# Minibinder substitutions against a TOG domain-containing protein

The target is a TOG domain-containing protein from Lythraceae.

Target sequence: MSSRGPKPSKPLEPHPHSSYLQPNSRAPNSSSSSSSILSRLAMVERKQKILTSLSKLADRDTYQISVSDLEFTIQTISHDAIPMLLNCLFESSNDPKPTVKKEPIRLLAFMCSNNKDSTFNHLTKIIAQLSRRLKDLDYGVRDACQDAIHALSAQYLKNEGVVGLFVKLLFEAMEDQNKAVQSGVVMCMTKMVECARMVGFSRMALKCVR

Starting minibinder: MSEKEEKKEAIMEFMAFMIREMKKEGELTEKKANKLFRMMLDVVRKLNKNENGFPDIDEDDIRERFEEIFKELD

Structure prediction before any mutation:
């Protein structure tokens, strides 16, 4: 838990002979720098470009250009922008139009393959979002979701050093009360068992053990 | 070994792997192990589909293996 940022400090015991200054002896009130402002503007600009590309998924004439732009963004995105990109994809996966919904679902798996370490901390949320789409009214959306979960599971089982982290994620997700998360966990386990049949589970366990 | 036996063995090995990892990470409790077992039964059901509707894997075999693994860790 982050320290509850507020400084709920009672006044320190008085030190009448102490020459210690009060905690507010700092003077600079003009420390809001143009670099801090520029950094926030750059993130807003990145977000706007992503949202614009996502909005173009709704138009048949711009769909493929949008897909290409989004894939390029995913391949070049900095680690500090990944949470913002994930939130954009999560919101777009709730779009009422099935052709728009399906692409964020696929892109979540694509993003994990391109940014494995940075997306690992978000796998529980990614699995939960994908599992919710398993109940979508549109068959195509449900099918895209199954394909994404399959690709995600197969990808992590093949990557050295990631199996143990994926296992820890499964341990945490197993305890989630959300039925969609639980269904996603079972699907991931099913794919892990299928991969173990093909390559031998001992090889997968060796990659996990140091 | 038949495909049926390979499938069953893969499920049993995966379950044993997960329980051993729980112990290694200090997260093994009876509650978590039982949760994993119930999820493994769901995995069995997903893998037991079929052309004939006949199950390939007997869930009782999975239960017996689970009990063996848990006893071995004591």
């Amino acid at each position: 838990m982050s320290s509850r940022g507020p400084k709920p400090s009672k006044p320190l015991e008085p030190h009448p002979h102490s020459s210690y200054l009060q905690p507010n002896s700092r003077a600079p009130n003009s420390s809001s720098s143009s670099s801090s402002i520029l950094s926030r503007l750059a993130m807003v600009e990145r977000k706007q470009k992503i949202l614009t590309s996502l909005s173009k998924l709704a138009d048949r004439d711009t769909y493929q250009i949008s897909v290409s732009d989004l894939e390029f963004t995913i391949q070049t995105i900095s680690h500090d922008a990944i949470p913002m990109l994930l939130n954009c994809l999560f919101e777009s996966s709730n779009d009422p139009k099935p052709t728009v919904k399906k692409e964020p679902i696929r892109l979540l798996a694509f993003m994990c393959s391109n940014n494995k370490d940075s997306t690992f901390n978000h796998l529980t949320k990614i699995i939960a979002q994908l599992s919710r789409r398993l109940k979508d009214l549109d068959y195509g959306v449900r099918d895209a979701c199954q394909d994404a979960i399959h690709a995600l599971s197969a990808q992590y089982l093949k990557n050295e050093g990631v199996v143990g982290l994926f296992v820890k994620l499964l341990f945490e997700a197993m305890e989630d009360q959300n039925k969609a998360v639980q269904s996603g966990v079972v699907m991931c386990m099913t794919k892990m068992v299928e991969c173990a049949r093909m390559v031998g589970f001992s090889r997968m366990a060796l990659k996990c053990v140091r | 070994m038949s495909e049926k036996e390979e499938k069953k063995e893969a499920i049993m090995e995966f379950m044993a792997f997960m329980i051993r990892e729980m112990k290694k990470e200090g997260e093994l409790t009876e509650k978590k192990a039982n949760k994993l077992f119930r999820m493994m039964l769901d995995v069995v059901r997903k893998l037991n589909k079929n052309e004939n509707g006949f199950p390939d894997i007997d869930e009782d075999d999975i239960r017996e293996r689970f009990e063996e693994i848990f006893k071995e860790l004591d």

All structures and binding effects described here are computed, and none has been measured.

## A10D/E13D/E72K

A10D/E13D/E72K is predicted to bind more weakly than the starting design. In binder helix 1, A10 rests against target R197, whereas D10 only grazes target F201. Shortening E13 moves its contact from F201 to target L206, and position 72, in helix 3, stays off the interface. Binder K7 also ends up near R197, a possible source of repulsion.

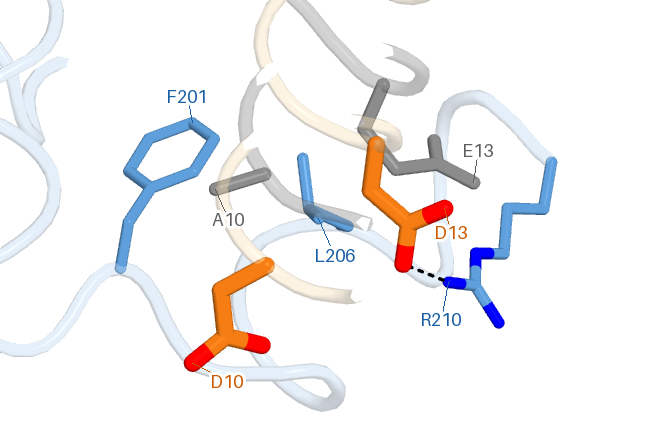
A10D and E13D near target F201, L206 and R210, with old side chains gray, new ones orange and target residues blue. Throughout, dashed lines are the polar contacts of just the one model drawn; a bond that most other predictions lack is treated as absent in the text.

## E3Q/F14E

The calculation strongly disfavors E3Q/F14E and finds no reliable binding mode. Binder E3 had formed a salt bridge with target R197, and F14 had lain against target M192, V193 and F201. A carboxylate on that hydrophobic patch is probably costly, though the lost charge pair may contribute.

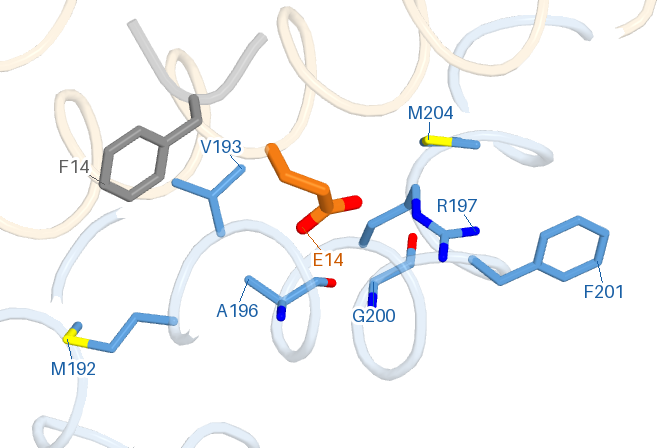
F14E beside target M192, V193 and F201.

## F14W/K24V/K35W

F14W/K24V/K35W underperforms badly in silico, leaving the binder's placement uncertain. Tryptophan preserves aromatic character at 14 but may be too bulky. It also replaces helix 2's K35, which touched target M174, so either site could be responsible. K24 had no persistent contact.

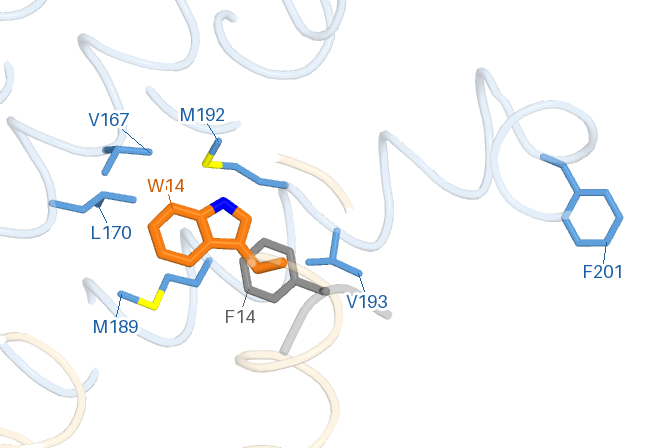
F14W among target M189, M192, V193 and F201.

## K35T/M40Y

K35T/M40Y is computed to be unfavorable. Binder position 35 trades target M174 for F171, while Y40 only brushes target V193, where methionine made no lasting contact. Binder K7 again approaches target R197. The new contacts seem not to repay these changes.

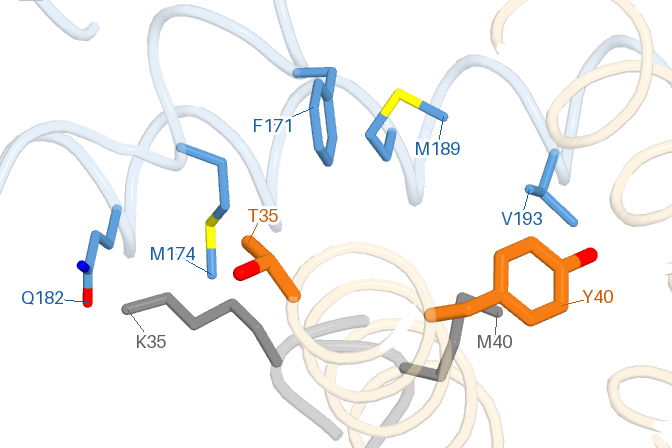
K35T and M40Y with target F171, M174 and V193.

## E3Q/F14N/K24Q

E3Q/F14N/K24Q is predicted to destabilize the complex severely, and no dependable model emerges. Asparagine is neutral but too small and polar to cover target M192, V193 and F201 as phenylalanine does. F14 appears to need both its shape and its hydrophobicity, although it is never substituted alone.

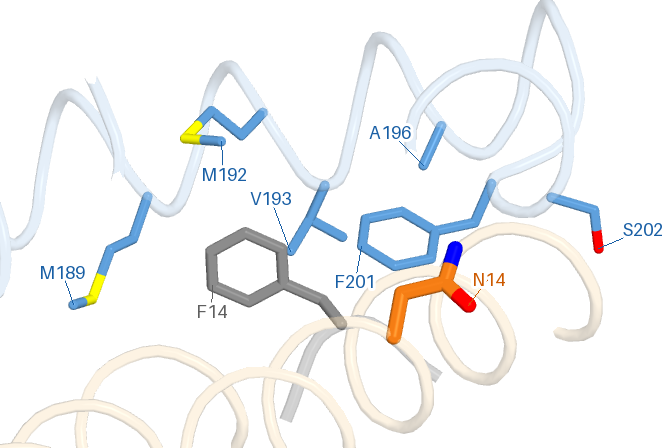
F14N overlaid on the earlier pose, near target M192, V193 and F201.

## A10E/M39F/L47Y

With A10E/M39F/L47Y, predicted binding is far weaker and the geometry is unresolved. In binder helix 2, M39 had nestled among target M174, V185, V186 and M189, and L47 against T190, V193 and E194. Two flexible aliphatic side chains become rings, while a charged one replaces the alanine facing target R197.

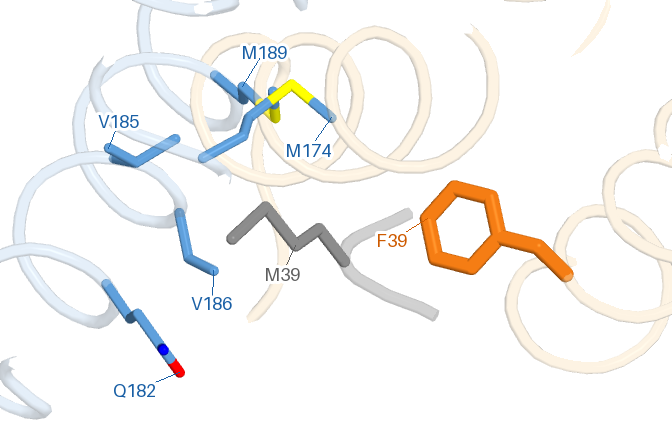
M39F overlaid on the earlier pose, near target M174, V185, V186 and M189.

## M39F/L47Y

M39F/L47Y is also heavily disfavored by the calculation, again without a credible pose. The helix 2 pair therefore does the damage even without A10E. One ring may fit poorly against the target, but this design cannot say which.

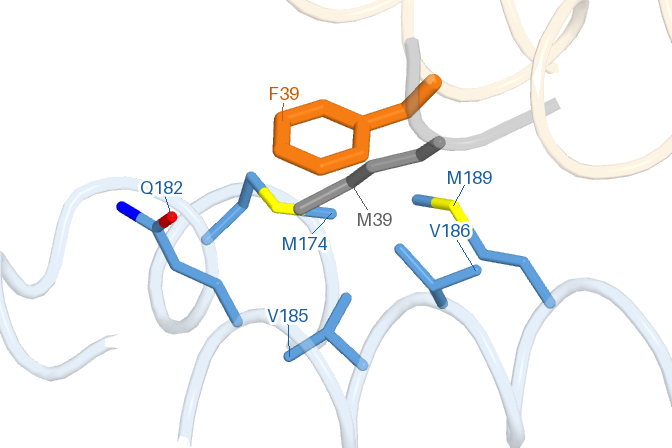
M39F beside target M174, Q182, V185, V186 and M189.

## E3R/F17Q/M40V

E3R/F17Q/M40V is computed to be very unfavorable, with no trustworthy arrangement of the chains. Binder E3 loses the negative charge that paired with target R197, and a polar amide replaces F17, which covered target V163 and F201. Either is a plausible cause; M40 had no stable contact to lose.

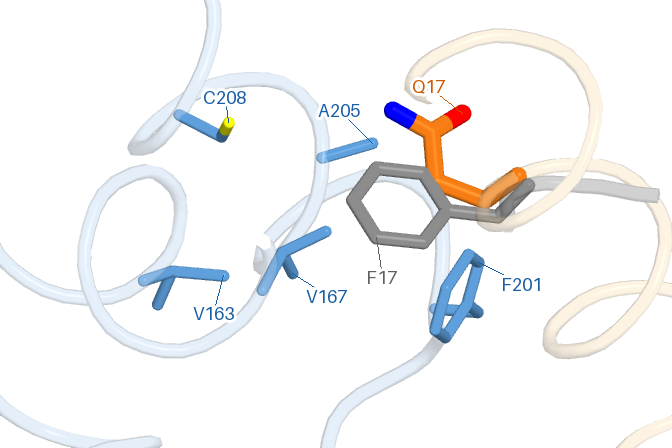
F17Q overlaid on the earlier pose, near target V163 and F201.

## F17I/E25D/K46R

F17I/E25D/K46R underperforms the starting design in silico. Binder I17 still meets target V163 and F201, D25 keeps the salt bridge to target K168, and R46 adds target T190 to its V186 contact. The pose shifts, but the contacts do not explain the loss.

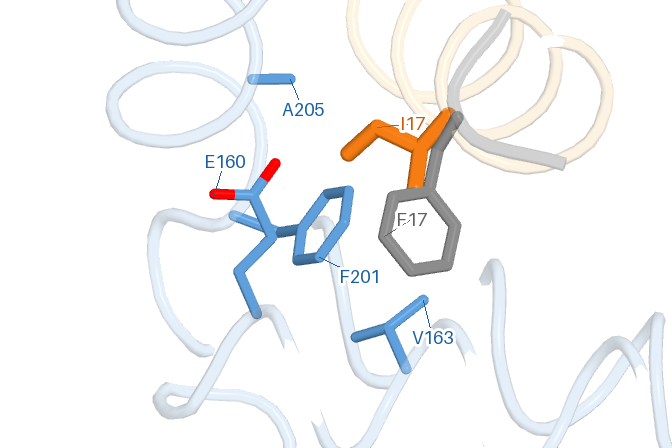
F17I near target V163 and F201, with the old binder superposed on the new pose.

## F17V/E21Q

F17V/E21Q is predicted to bind more tightly and becomes the best design so far. Binder V17 keeps target F201 but gives up V163. One helical turn along, Q21 lies against target G164 and V167, where glutamate had no steady partner, and binder E6 gains a salt bridge to target R197. A neutral amide probably suits this nonpolar surface better than a charge, though the two substitutions are not tested separately.

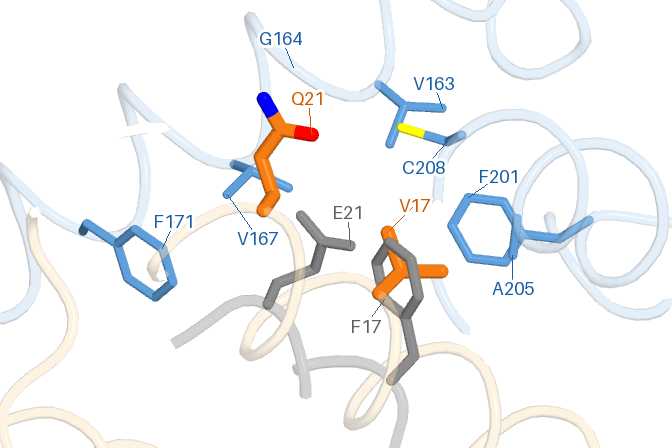
F17V and E21Q with target G164, V167 and F201.

## E6Q/F37H/M39Y

The calculation favors E6Q/F37H/M39Y over the best design so far, and all three substitutions are carried forward. Binder Y39 retains methionine's contacts with target M174, Q182, V185, V186 and M189, and adds a hydrogen bond to the M174 backbone. Q6 gives up the salt bridge to target R197, and position 37 remains off the interface. Elsewhere, binder M22 reaches target V167, K32 reaches F171, and K35 pairs with E175.

The tyrosine is an attractive explanation, though not an isolated one. Position 39 evidently accepts a ring, so the trouble with M39F/L47Y may lie in the missing hydroxyl or in L47Y.

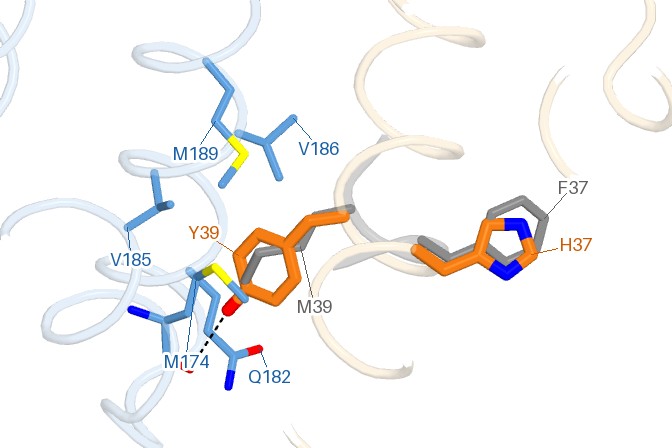
M39Y and F37H, with target M174, Q182, V185, V186 and M189.

## K46I/N50I

K46I/N50I is predicted to bind much more weakly, and the binder cannot be placed with confidence. Its K46 had lain along target V186 and M187, while N50, in a loop, made no regular contact. Branched isoleucine may lack lysine's reach or distort the loop.

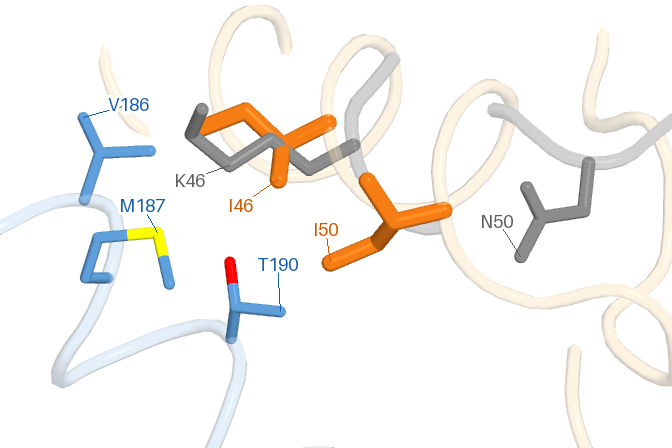
K46I and N50I overlaid on the earlier pose, near target V186, M187 and T190.

## E25Q/E51P

E25Q/E51P leaves predicted binding essentially unchanged and is not kept. Binder Q25 hydrogen-bonds to the backbone of target G164, which glutamate only skimmed, and P51 stays clear of the target. Binder F54 gains target V193 and E194, but A10 loses R197 and K46 loses V186, so the changes may cancel.

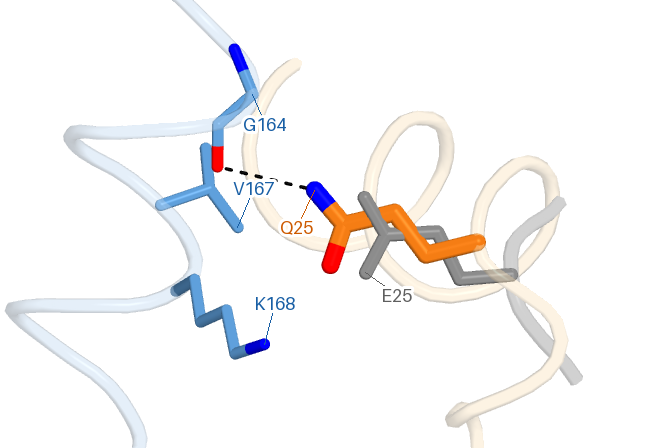
E25Q beside target G164, V167 and K168.

## A10D/M18L/E72K

A10D/M18L/E72K is predicted to destabilize the complex substantially. Binder D10 stays against target R197 and forms a salt bridge with R203, while K72 contacts nothing consistently. L18 keeps target V167 and F171 but loses L170, which the longer methionine reached. Binder M22 and K32 also lose V167 and F171 respectively. Looser hydrophobic packing may outweigh the new charge pair.

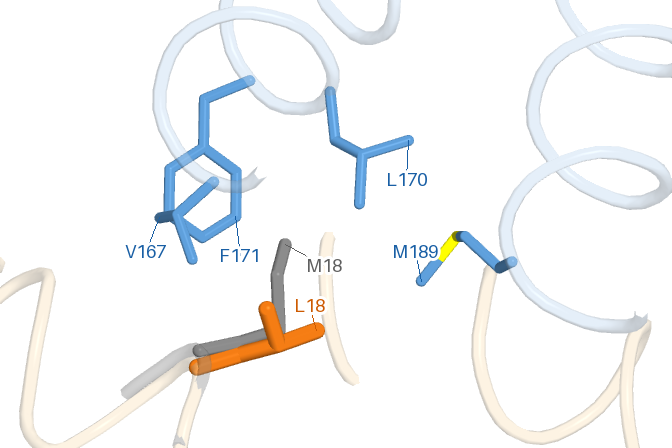
M18L among target V167, L170, F171 and M189.

## K8Q/A10D

K8Q/A10D is computed to be unfavorable. Binder D10 leaves target R197 and only just reaches V193, while K46 slides from target V186 to T190. Position 8 has no steady contact before or after, making the aspartate the likelier cause.

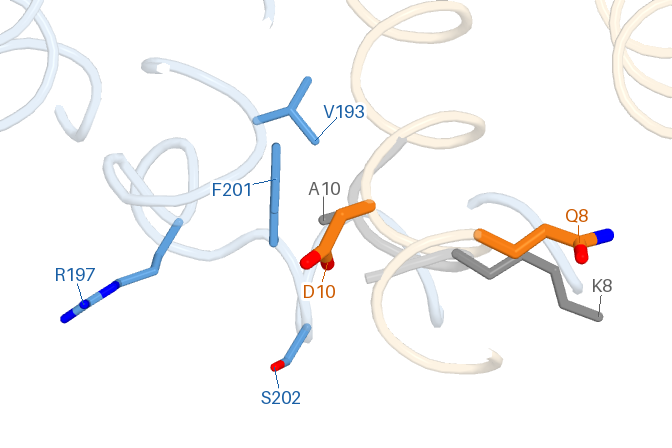
A10D and K8Q, with target V193, R197 and F201.

## A10D/E13D

In silico, A10D/E13D falls far below the best design so far and yields no convincing complex. Binder A10 had touched target R197, whereas E13 had only skirted target F201 and A205. Aspartate is a poor helix former, so two in neighboring turns may weaken helix 1 as well as its fit.

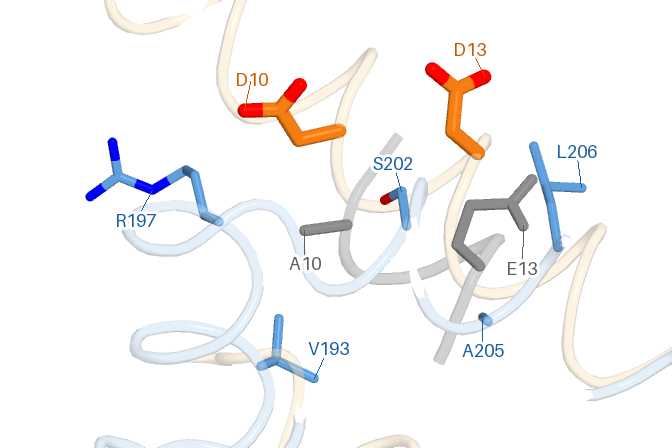
A10D and E13D overlaid on the earlier pose, near target V193, R197 and A205.

## Y39W/D42M

Y39W/D42M is strongly disfavored by the calculation. Binder W39 keeps target M174 and M189 and gains F171, but loses Q182, V185, V186 and the backbone hydrogen bond. M42 adds target M174 to the V186 contact that aspartate made. Helix 1 rearranges too: binder E9 and I11 find new partners, but M18 loses target L170 and F171, and Q21 loses V167. The larger indole probably cannot sit where tyrosine does, though D42M may share responsibility.

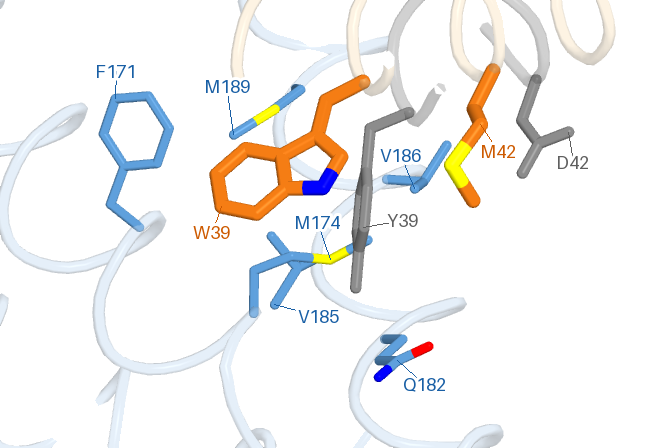
Y39W and D42M with target F171, M174, V186 and M189.

## What the target wants

The best design overall carries E6Q/F17V/E21Q/F37H/M39Y and is predicted to bind far more tightly than the start, with a confidently modelled interface.

Final sequence: MSEKEQKKEAIMEFMAVMIRQMKKEGELTEKKANKLHRYMLDVVRKLNKNENGFPDIDEDDIRERFEEIFKELD

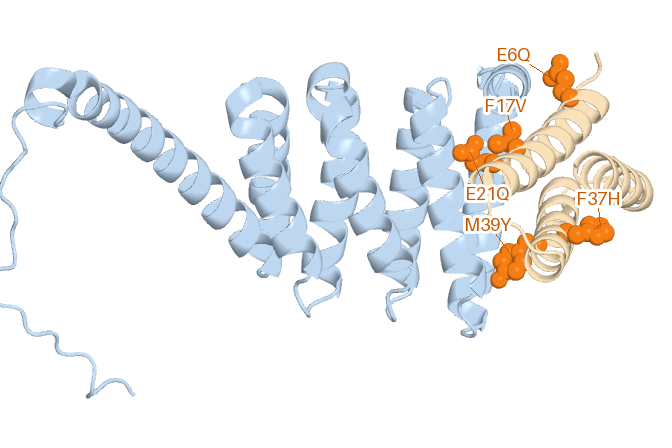
The final complex, with the target pale blue, the binder pale orange and substituted side chains as orange spheres.

The predictions favor two binder helices covering a largely hydrophobic, helical target surface. On helix 1, they favor a small A10 against target R197, phenylalanine at 14 against M189, M192 and V193, and a nonpolar V17 against F201. Methionines at 18 and 22 cover target V167 and F171, with M18 reaching L170, and neutral Q21 lies over G164 and V167.

On helix 2, the favored centerpiece is Y39, combining broad packing with a hydrogen bond to the target M174 backbone. Around it, binder L36, V43 and L47 provide aliphatic contacts, K35 pairs with target E175, and the long K46 lies along target V186 and M187.

The calculations disfavor designs with an acid at binder position 10, a replacement for F14, leucine at 18, tryptophan at 39, the K46I/N50I pair or the M39F/L47Y pair. Every design combines substitutions, so these individual preferences are inferences. Overall, preserving the hydrophobic fit appears to matter more than adding a peripheral salt bridge or hydrogen bond.